Client: My target is a flavodoxin from Thermotogota: MKTLIIYTSKTGTTEKCAKKLAENLKSETQLMSLKNAAKEDIKGYDAVIIGSYIHASHVPGKLKRFIKKHPELLQKKLGLFLCMADVEEKFDEYLTLNFPGEFLNHCSVKGYFGGEFNFEKMNLVTRKIIQKMAEGKEMPSLKEENIVKFAKEFEEE

My starting minibinder is: NDDDATFPPEVLEYLLAVARENTESPAGREFLRLVRQYLADGDPADAREISRVYESMTEAELDDLFGN

The predicted pose of the binder on its target:
Amino acid sequence: MKTLIIYTSKTGTTEKCAKKLAENLKSETQLMSLKNAAKEDIKGYDAVIIGSYIHASHVPGKLKRFIKKHPELLQKKLGLFLCMADVEEKFDEYLTLNFPGEFLNHCSVKGYFGGEFNFEKMNLVTRKIIQKMAEGKEMPSLKEENIVKFAKEFEEE
Amino acid sequence: NDDDATFPPEVLEYLLAVARENTESPAGREFLRLVRQYLADGDPADAREISRVYESMTEAELDDLFGN
């Protein structure tokens, strides 16, 4: 099985998750950014995993257009993951908001990989808000155990 | 220049997920209203108002907002 991971990343978090996912897959795996995947013929891959970030409840419009332009994805083994700082309870809502039901139903594995705040580029008030939240709340983190579980489940299907 | 005022949406979305739905203070309620408005419109004016209201809130109001 030859697997392609297509990722779209804003701050590098989704790319990091894609790399960790690839490290946990036993099959031959290639990574491509969405920009590069849009320029390539993906027919040579038996399986495709799509990874995206969430920004203001939405994946990038480029990803939605890519999926629309590539109906052959529905004939491949398909996985989907989101890197998002929001709570896991919102995962299904964001999936439904962003992806057609036929696409989601075709995905054999869908993964919530969590997220992280890019603290060093934040303004002072944003930092104060995060610091106050952190006094009594668990802050967002990448869910490496979910990446490992995704890889295992994806290869067992 | 206040026209550049922004907040990362992921921080504000997380804030809405963890803040008390029934915060008791008027400042807390106004803060949450402004956060929702900014997430909908991205207007720097709303971001400036978020900052102003947050900076005016007491520790007791902030503790109430976050359930601390």
């Amino acid at each position: 099985m030859k697997t392609l991971i297509i990722y779209t990343s804003k701050t590098g978090t989704t790319e990091k998750c894609a790399k960790k996912l690839a490290e946990n897959l036993k099959s031959e795996t290639q990574l491509m950014s969405l920009k590069n995947a849009a320029k390539e013929d993906i027919k040579g891959y038996d399986a495709v995993i799509i990874g995206s970030y969430i920004h203001a409840s939405h994946v990038p419009g480029k990803l939605k257009r890519f999926i629309k332009k590539h109906p052959e994805l529905l004939q491949k083994k398909l996985g989907l993951f989101l890197c998002m700082a929001d709570v896991e309870e919102k995962f299904d809502e964001y999936l439904t908001l962003n992806f057609p039901g036929e696409f989601l139903n075709h995905c054999s594995v869908k993964g919530y990989f969590g997220g992280e705040f890019n603290f060093e580029k934040m303004n002072l008030v944003t930092r104060k808000i995060i610091q106050k939240m952190a006094e009594g709340k668990e802050m967002p983190s990448l869910k490496e155990e979910n990446i490992v579980k995704f890889a295992k489940e994806f290869e067992e299907e | 220049n206040d026209d550049d005022a922004t907040f990362p949406p992921e921080v504000l979305e997380y804030l809405l997920a963890v803040a008390r739905e029934n915060t008791e203070s008027p400042a807390g309620r106004e803060f949450l209203r402004l956060v929702r408005q900014y997430l909908a419109d991205g207007d720097p004016a709303d971001a400036r108002e978020i900052s102003r209201v947050y900076e005016s809130m007491t520790e007791a109001e902030l503790d109430d907002l976050f359930g601390n």

Where do they meet?

Consultant: Binder helix 1 lies against target A85, F117 and M133, with H55 and A56 alongside. Binder helices 3 and 4 meet the target helix bearing V125, K128, I129 and K132, and the opening loop reaches target N123. All structures and binding changes here come from computation, not measurement. Each round is compared with the parent sequence, the best design so far.

Client: The first round is E10W/Y14N. Binder E10 touches target A85 and F117, while Y14 contacts V87, F117, M133 and P140 and hydrogen-bonds to the E138 backbone. Would this outcompete the parent sequence?

Consultant: No, it is predicted to lose badly. W10 reaches target H55, F117 and M122, but N14 only grazes M133. Asparagine probably leaves the ring's space unfilled.

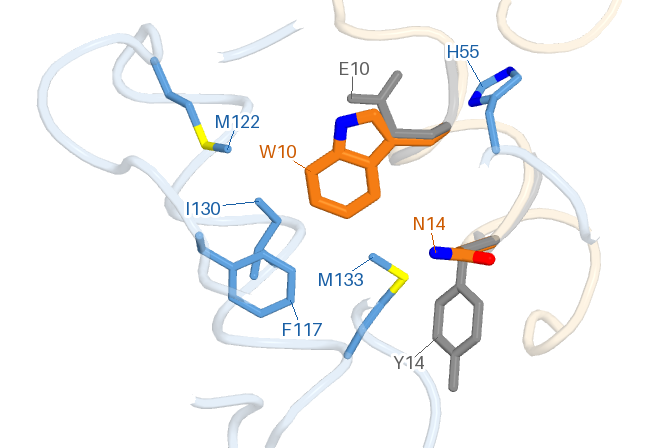
E10W/Y14N near target H55, F117 and M133, with old side chains gray, new ones orange and target residues blue. Dashes in these pictures mark polar contacts in a single prediction; the description keeps to bonds found in a majority of the models.

Client: Is A17K/V18Q/Y54V favourable? Binder A17 touches target V87, V18 touches M133 and K137, and Y54 touches K128 and I129.

Consultant: No, it is modelled as unfavourable. K17 gains a salt bridge to target D86, but Q18 loses K137 and V54 trades K128 for V125. Lost packing may outweigh the charge pair.

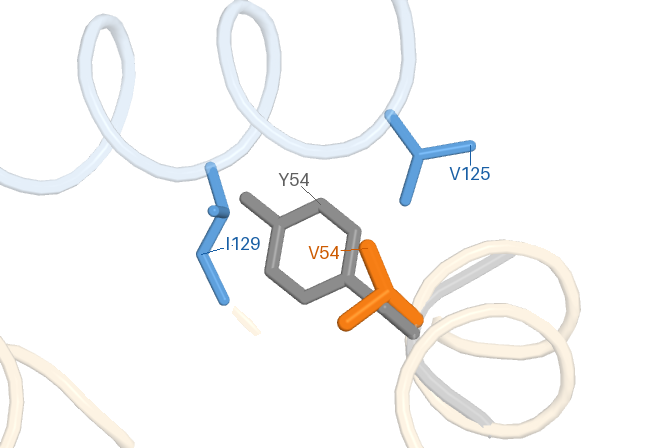
Y54V beside target V125 and I129.

Client: Summarise the effect of V18I/F31Q. Binder V18 rests on target M133 and K137, and F31 just brushes I129.

Consultant: Greatly reduced binding is predicted, with no reliable pose to explain it. F31 may support the binder's own core, which glutamine would do poorly.

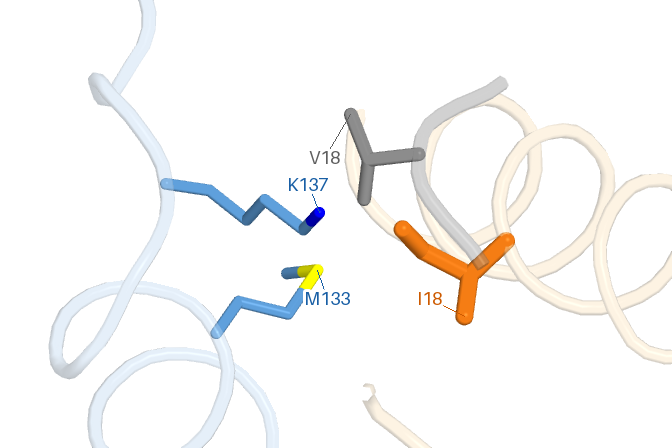
V18I beside target M133 and K137.

Client: Would E13D/Y14R beat the parent sequence? Binder E13 touches target A56 and bonds to the S57 backbone, close to acidic D86. Y14 lies against target F117 and M133.

Consultant: Yes, it is expected to win, and both mutations carry forward. D13 hydrogen-bonds to the target A56 backbone. R14 bonds to the A85 and E138 backbones while touching F117 and P140. The shorter acid may ease repulsion from D86, though either mutation could be responsible.

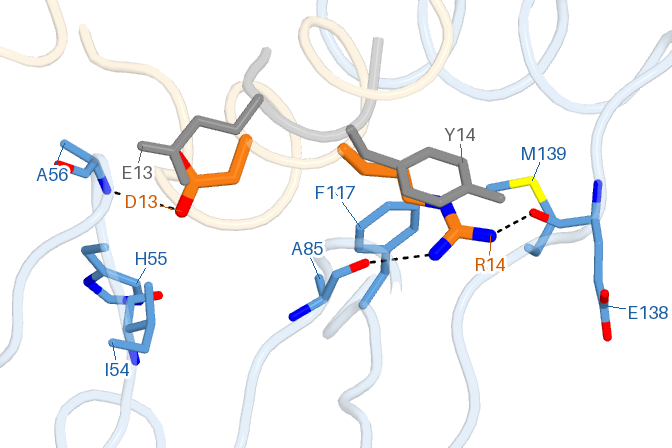
E13D/Y14R among target A56, A85, F117 and E138.

Client: Is D4L/R14F/Q37R a favourable change? Binder R14 makes those backbone bonds, while D4 and Q37 have no lasting target contact.

Consultant: Yes, the prediction is favourable, and all three join the parent sequence. F14 nestles among target A85, F117, M133, M139 and P140, L4 meets N123 and V125, and R37 stays clear. That largely nonpolar pocket plausibly prefers a ring to a charge, although L4 may contribute too.

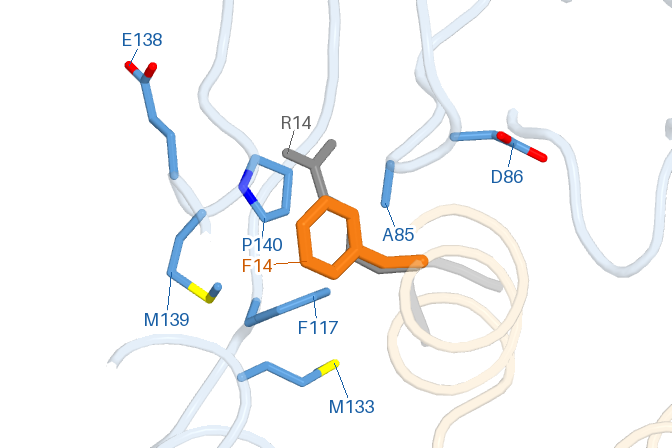
R14F among target A85, F117, M133, M139 and P140.

Client: What does T23V/Y54F do to binding? Binder T23 is off the interface, and Y54 lies on target K128 and I129.

Consultant: Binding is predicted to improve, so both are kept. F54 has the same partners, V23 has none, and binder E55 loses its salt bridge to target K128. These contacts don't explain the gain.

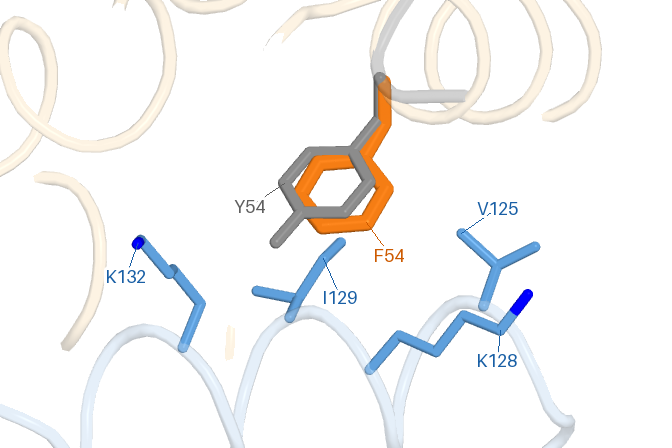
Y54F beside target K128 and I129.

Client: Would E10Y/F54H outcompete the parent sequence? Binder E10 now touches target F117, and F54 covers K128 and I129.

Consultant: No, it is expected to fall far behind, and no dependable pose emerges. Histidine may be too polar for target I129, or tyrosine may fit poorly near F117.

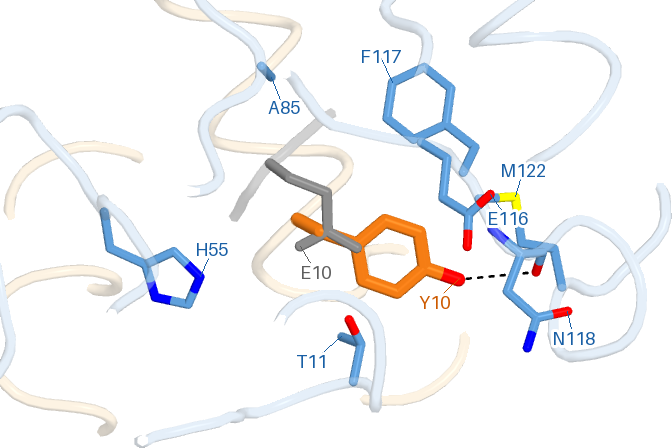
E10Y near target H55, A85 and F117.

Client: Does F14Y/L62K help? Binder F14 fills the pocket by target F117, and L62 leans on K132.

Consultant: No, the modelled effect is unfavourable. Y14 keeps the pocket contacts and adds a bond to the target E138 backbone. K62 still touches target K132, so like charges may be the cost.

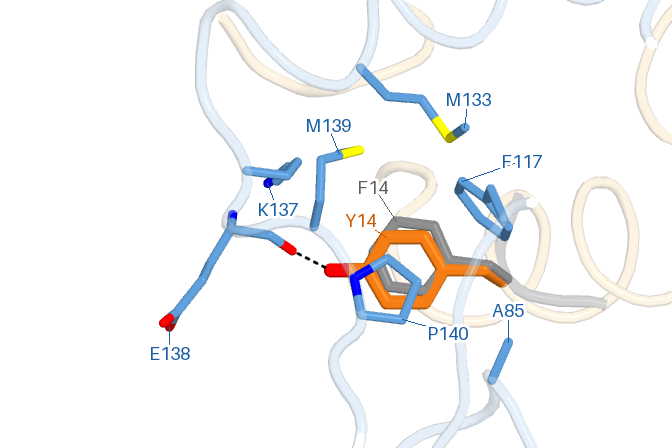
F14Y among target F117, M133 and E138.

Client: Sum up P9Q/S51Y/F54V. Binder P9 touches target H55, S51 touches V125, and F54 touches K128 and I129.

Consultant: Much weaker predicted binding. Q9 and Y51 hydrogen-bond to target K10 and N123 respectively, but V54 leaves K128, and binder T6 loses its backbone bond to N123. The bulky tyrosine may displace the opening loop.

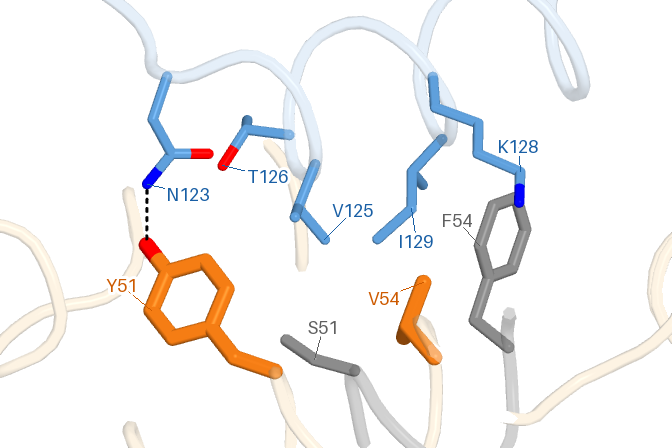
S51Y/F54V near target N123, V125 and I129.

Client: Would D13Y/L62V/D63E win? Binder D13 touches target H55 and bonds to the A56 backbone. L62 rests on target K132, which forms a salt bridge with D63.

Consultant: No, it is predicted to lose heavily. Y13 touches target H55 and A56 without the bond, V62 keeps K132, and E63 loses the bridge. Those polar links probably matter, and even a longer acid need not preserve one.

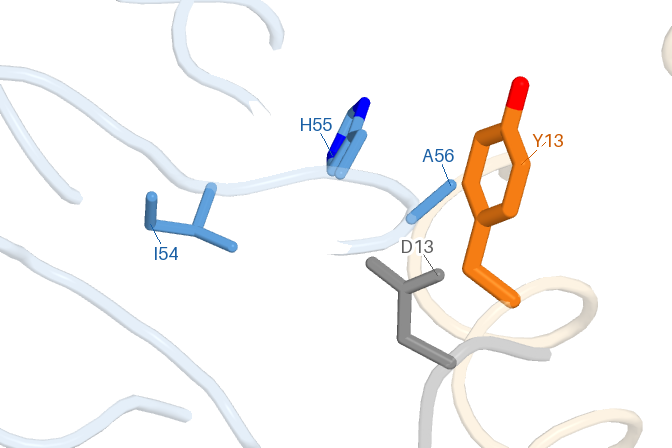
D13Y beside target H55 and A56.

Client: Is E10P/L39G favourable? Binder E10 contacts target F117, and L39 contacts A56 in this parent sequence.

Consultant: No, it is computed to be strongly unfavourable. P10 still meets target F117, but G39 loses A56 and the opening loop's contacts shift. Glycine removes a side chain and may also loosen binder helix 2.

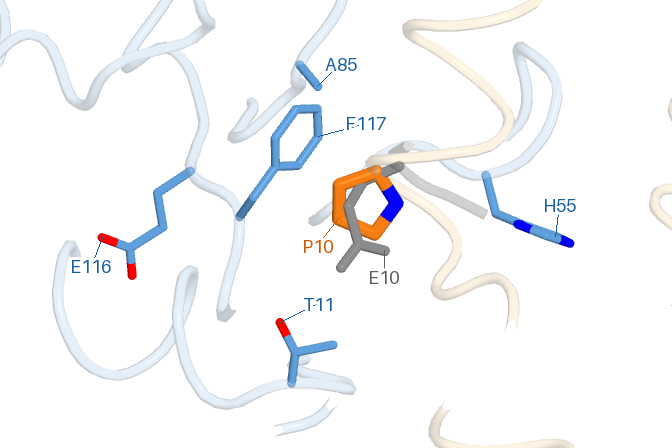
E10P near target A85 and F117.

Client: What follows from L4S/F14E? Binder L4 touches target N123, and F14 sits between F117 and M133.

Consultant: A large predicted loss of binding, without a trustworthy pose. Burying an acid among nonpolar side chains is the likelier problem, though L4S isn't tested alone.

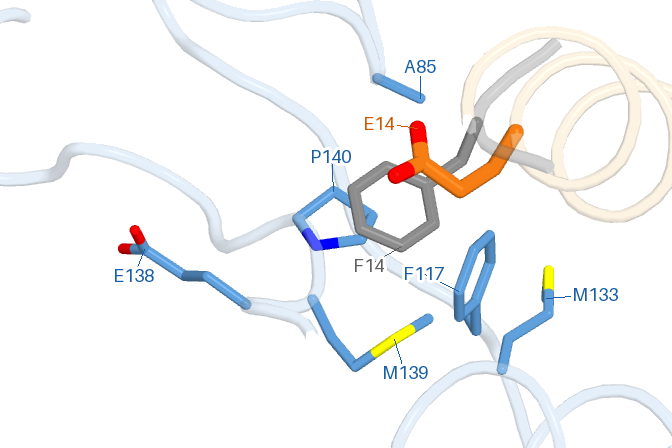
F14E among target F117, M133 and P140.

Client: Would V11M/L15K outdo the parent sequence? Binder V11 fits against target F117, T126 and I130, and L15 against M133.

Consultant: No, it is expected to do far worse, and its placement is uncertain. Methionine may crowd valine's niche, while lysine brings charge to a greasy surface.

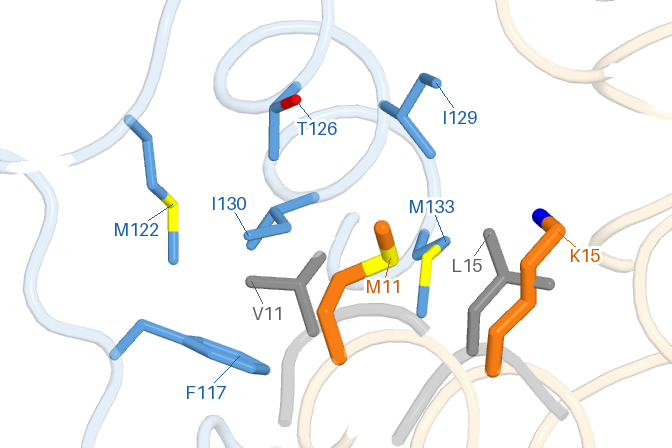
V11M/L15K near target F117, T126, I130 and M133.

Client: Is F14R/L15V beneficial? Binder F14 and L15 both touch target M133, with F14 also contacting F117 and M139.

Consultant: No, it is modelled as very unfavourable. R14 bonds to the target A85 and E138 backbones but misses M139, and V15 keeps M133. Arginine's earlier success comes with E13D and against tyrosine; phenylalanine seems to be a tougher rival.

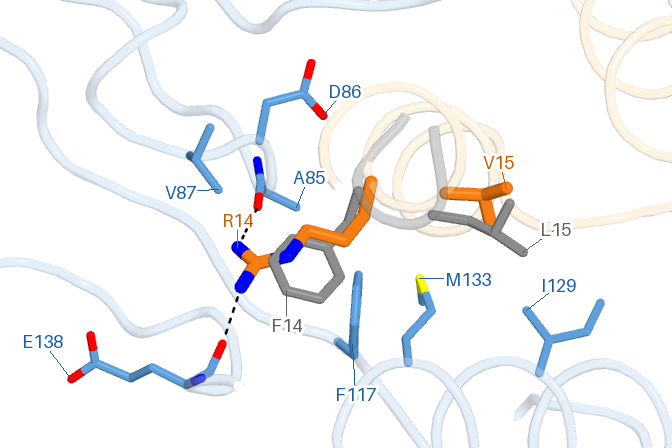
F14R/L15V near target A85, F117, M133 and E138.

Client: Summarise E10L/V18M. Binder E10 touches target F117, and V18 spans M133 and K137.

Consultant: Sharply reduced binding is predicted. L10 adds target A85, but M18 loses M133 and binder L39 loses A56. Extra hydrophobicity apparently cannot make up for a disturbed fit.

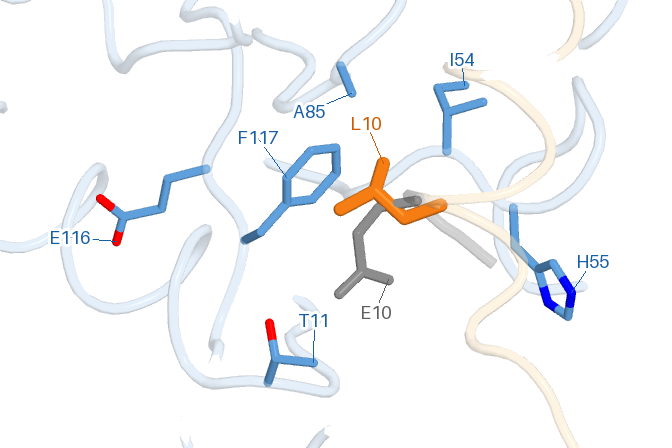
E10L near target A85 and F117.

Client: Would T6Q/F54V come out ahead? Binder T6 bonds through its backbone to target N123, and F54 covers K128 and I129.

Consultant: No, it is predicted to lose. Q6 adds a backbone bond to target T126, while V54 again swaps K128 for V125. Valine probably can't match the ring's reach.

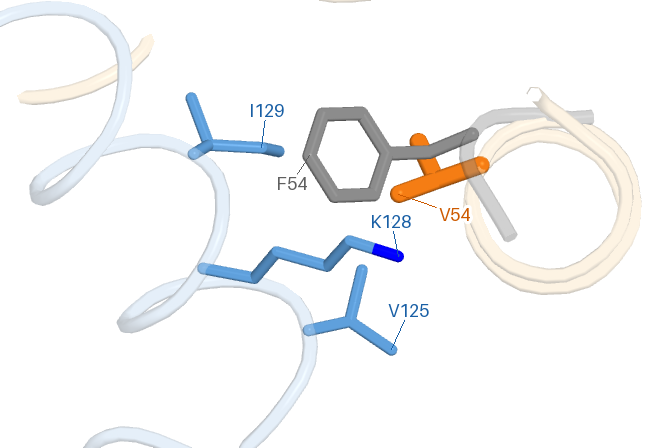
F54V beside target V125, K128 and I129.

Client: Is T6S/L15V/E30R favourable? Binder T6 holds target N123, L15 touches M133, and E30 has no stable partner on the target.

Consultant: No, the prediction is unfavourable. S6 and V15 keep those contacts and R30 makes none, so the cause is unclear. The milder loss does suggest that F14R adds to the damage in F14R/L15V.

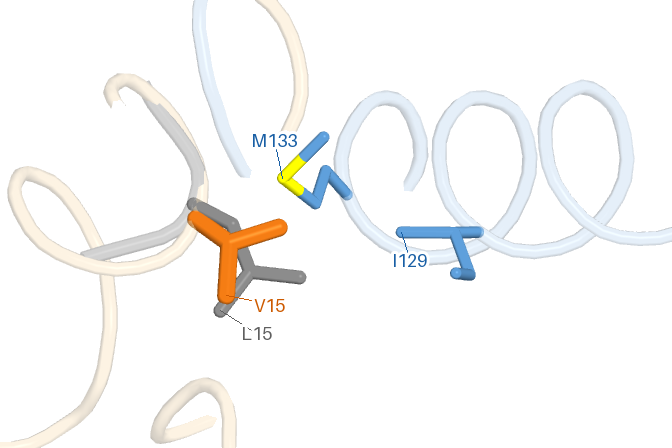
L15V beside target I129 and M133.

Client: What is the consequence of P9S/V18I/F66G? Binder P9 touches target H55, and V18 touches M133 and K137. F66 lies on target K132 and M133, with a backbone bond to K137.

Consultant: Far weaker binding is expected. S9 hydrogen-bonds to target H55 and I18 adds A134, but G66 retains only the backbone bond, and binder F14 loses M133. Removing the F66 ring probably exposes that patch.

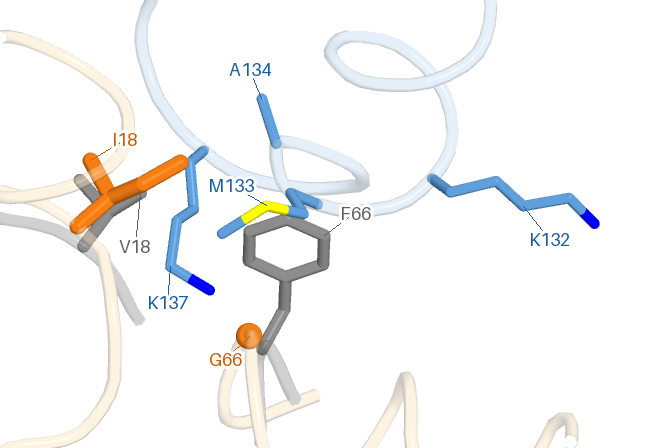
V18I/F66G near target K132, M133, A134 and K137.

Client: Would F14Y/F54L outcompete the parent sequence? Binder F14 occupies the pocket lined by target F117 and M139, and F54 covers K128 and I129.

Consultant: No, it is predicted to lose by a wide margin. Y14 bonds to the target E138 backbone but loses M139, and L54 keeps only I129. Since F14Y/L62K suffers less, losing the ring at binder position 54 probably matters.

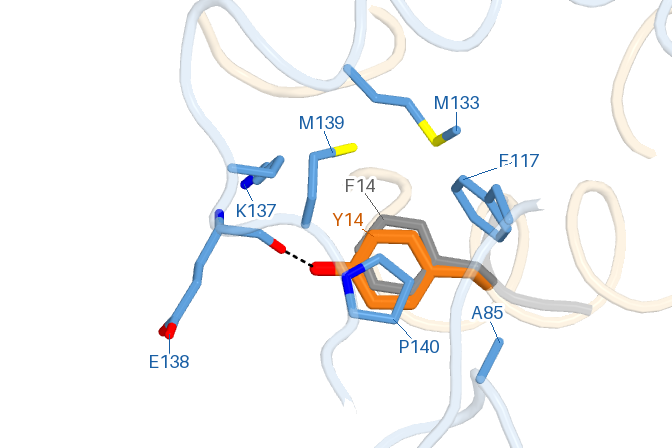
F14Y among target F117, M133, E138 and M139.

Client: Which design is best overall?

Consultant: The one carrying D4L/E13D/Y14F/T23V/Q37R/Y54F. It is predicted to bind far better than the start, with a confidently modelled interface.

Its sequence is: NDDLATFPPEVLDFLLAVARENVESPAGREFLRLVRRYLADGDPADAREISRVFESMTEAELDDLFGN

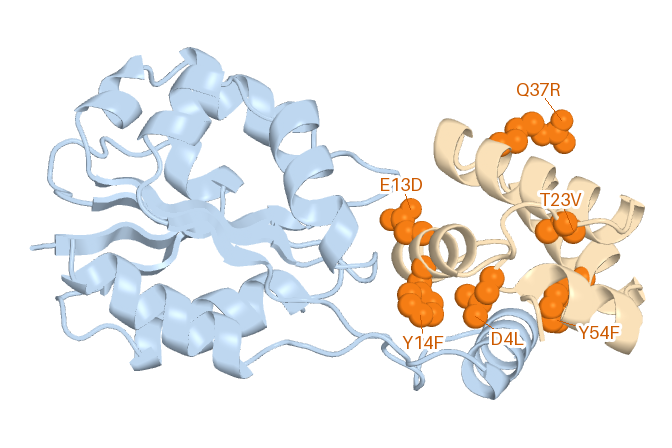
The final complex, with the target pale blue, the binder pale orange and side chains changed from the start as orange spheres.

Client: So what does this target want?

Consultant: Mutations always come in groups here, so single positions remain inferences. The predictions favour phenylalanine at binder position 14, in the pocket by target F117 and M133, and at 54, across target K128 and I129. They favour keeping nonpolar V11, L15, V18 and F66 around the target's I130 and M133, with L4 and L39 at the edges. The binder's polar links are D13 to the target A56 backbone, the T6 backbone to target N123, and E59 and D63 to target K132.

Variants that shrink the binder's rings, put charge against target M133, or replace binder E10 all fare worse in the predictions, and added hydrogen bonds repeatedly fail to make up for lost packing.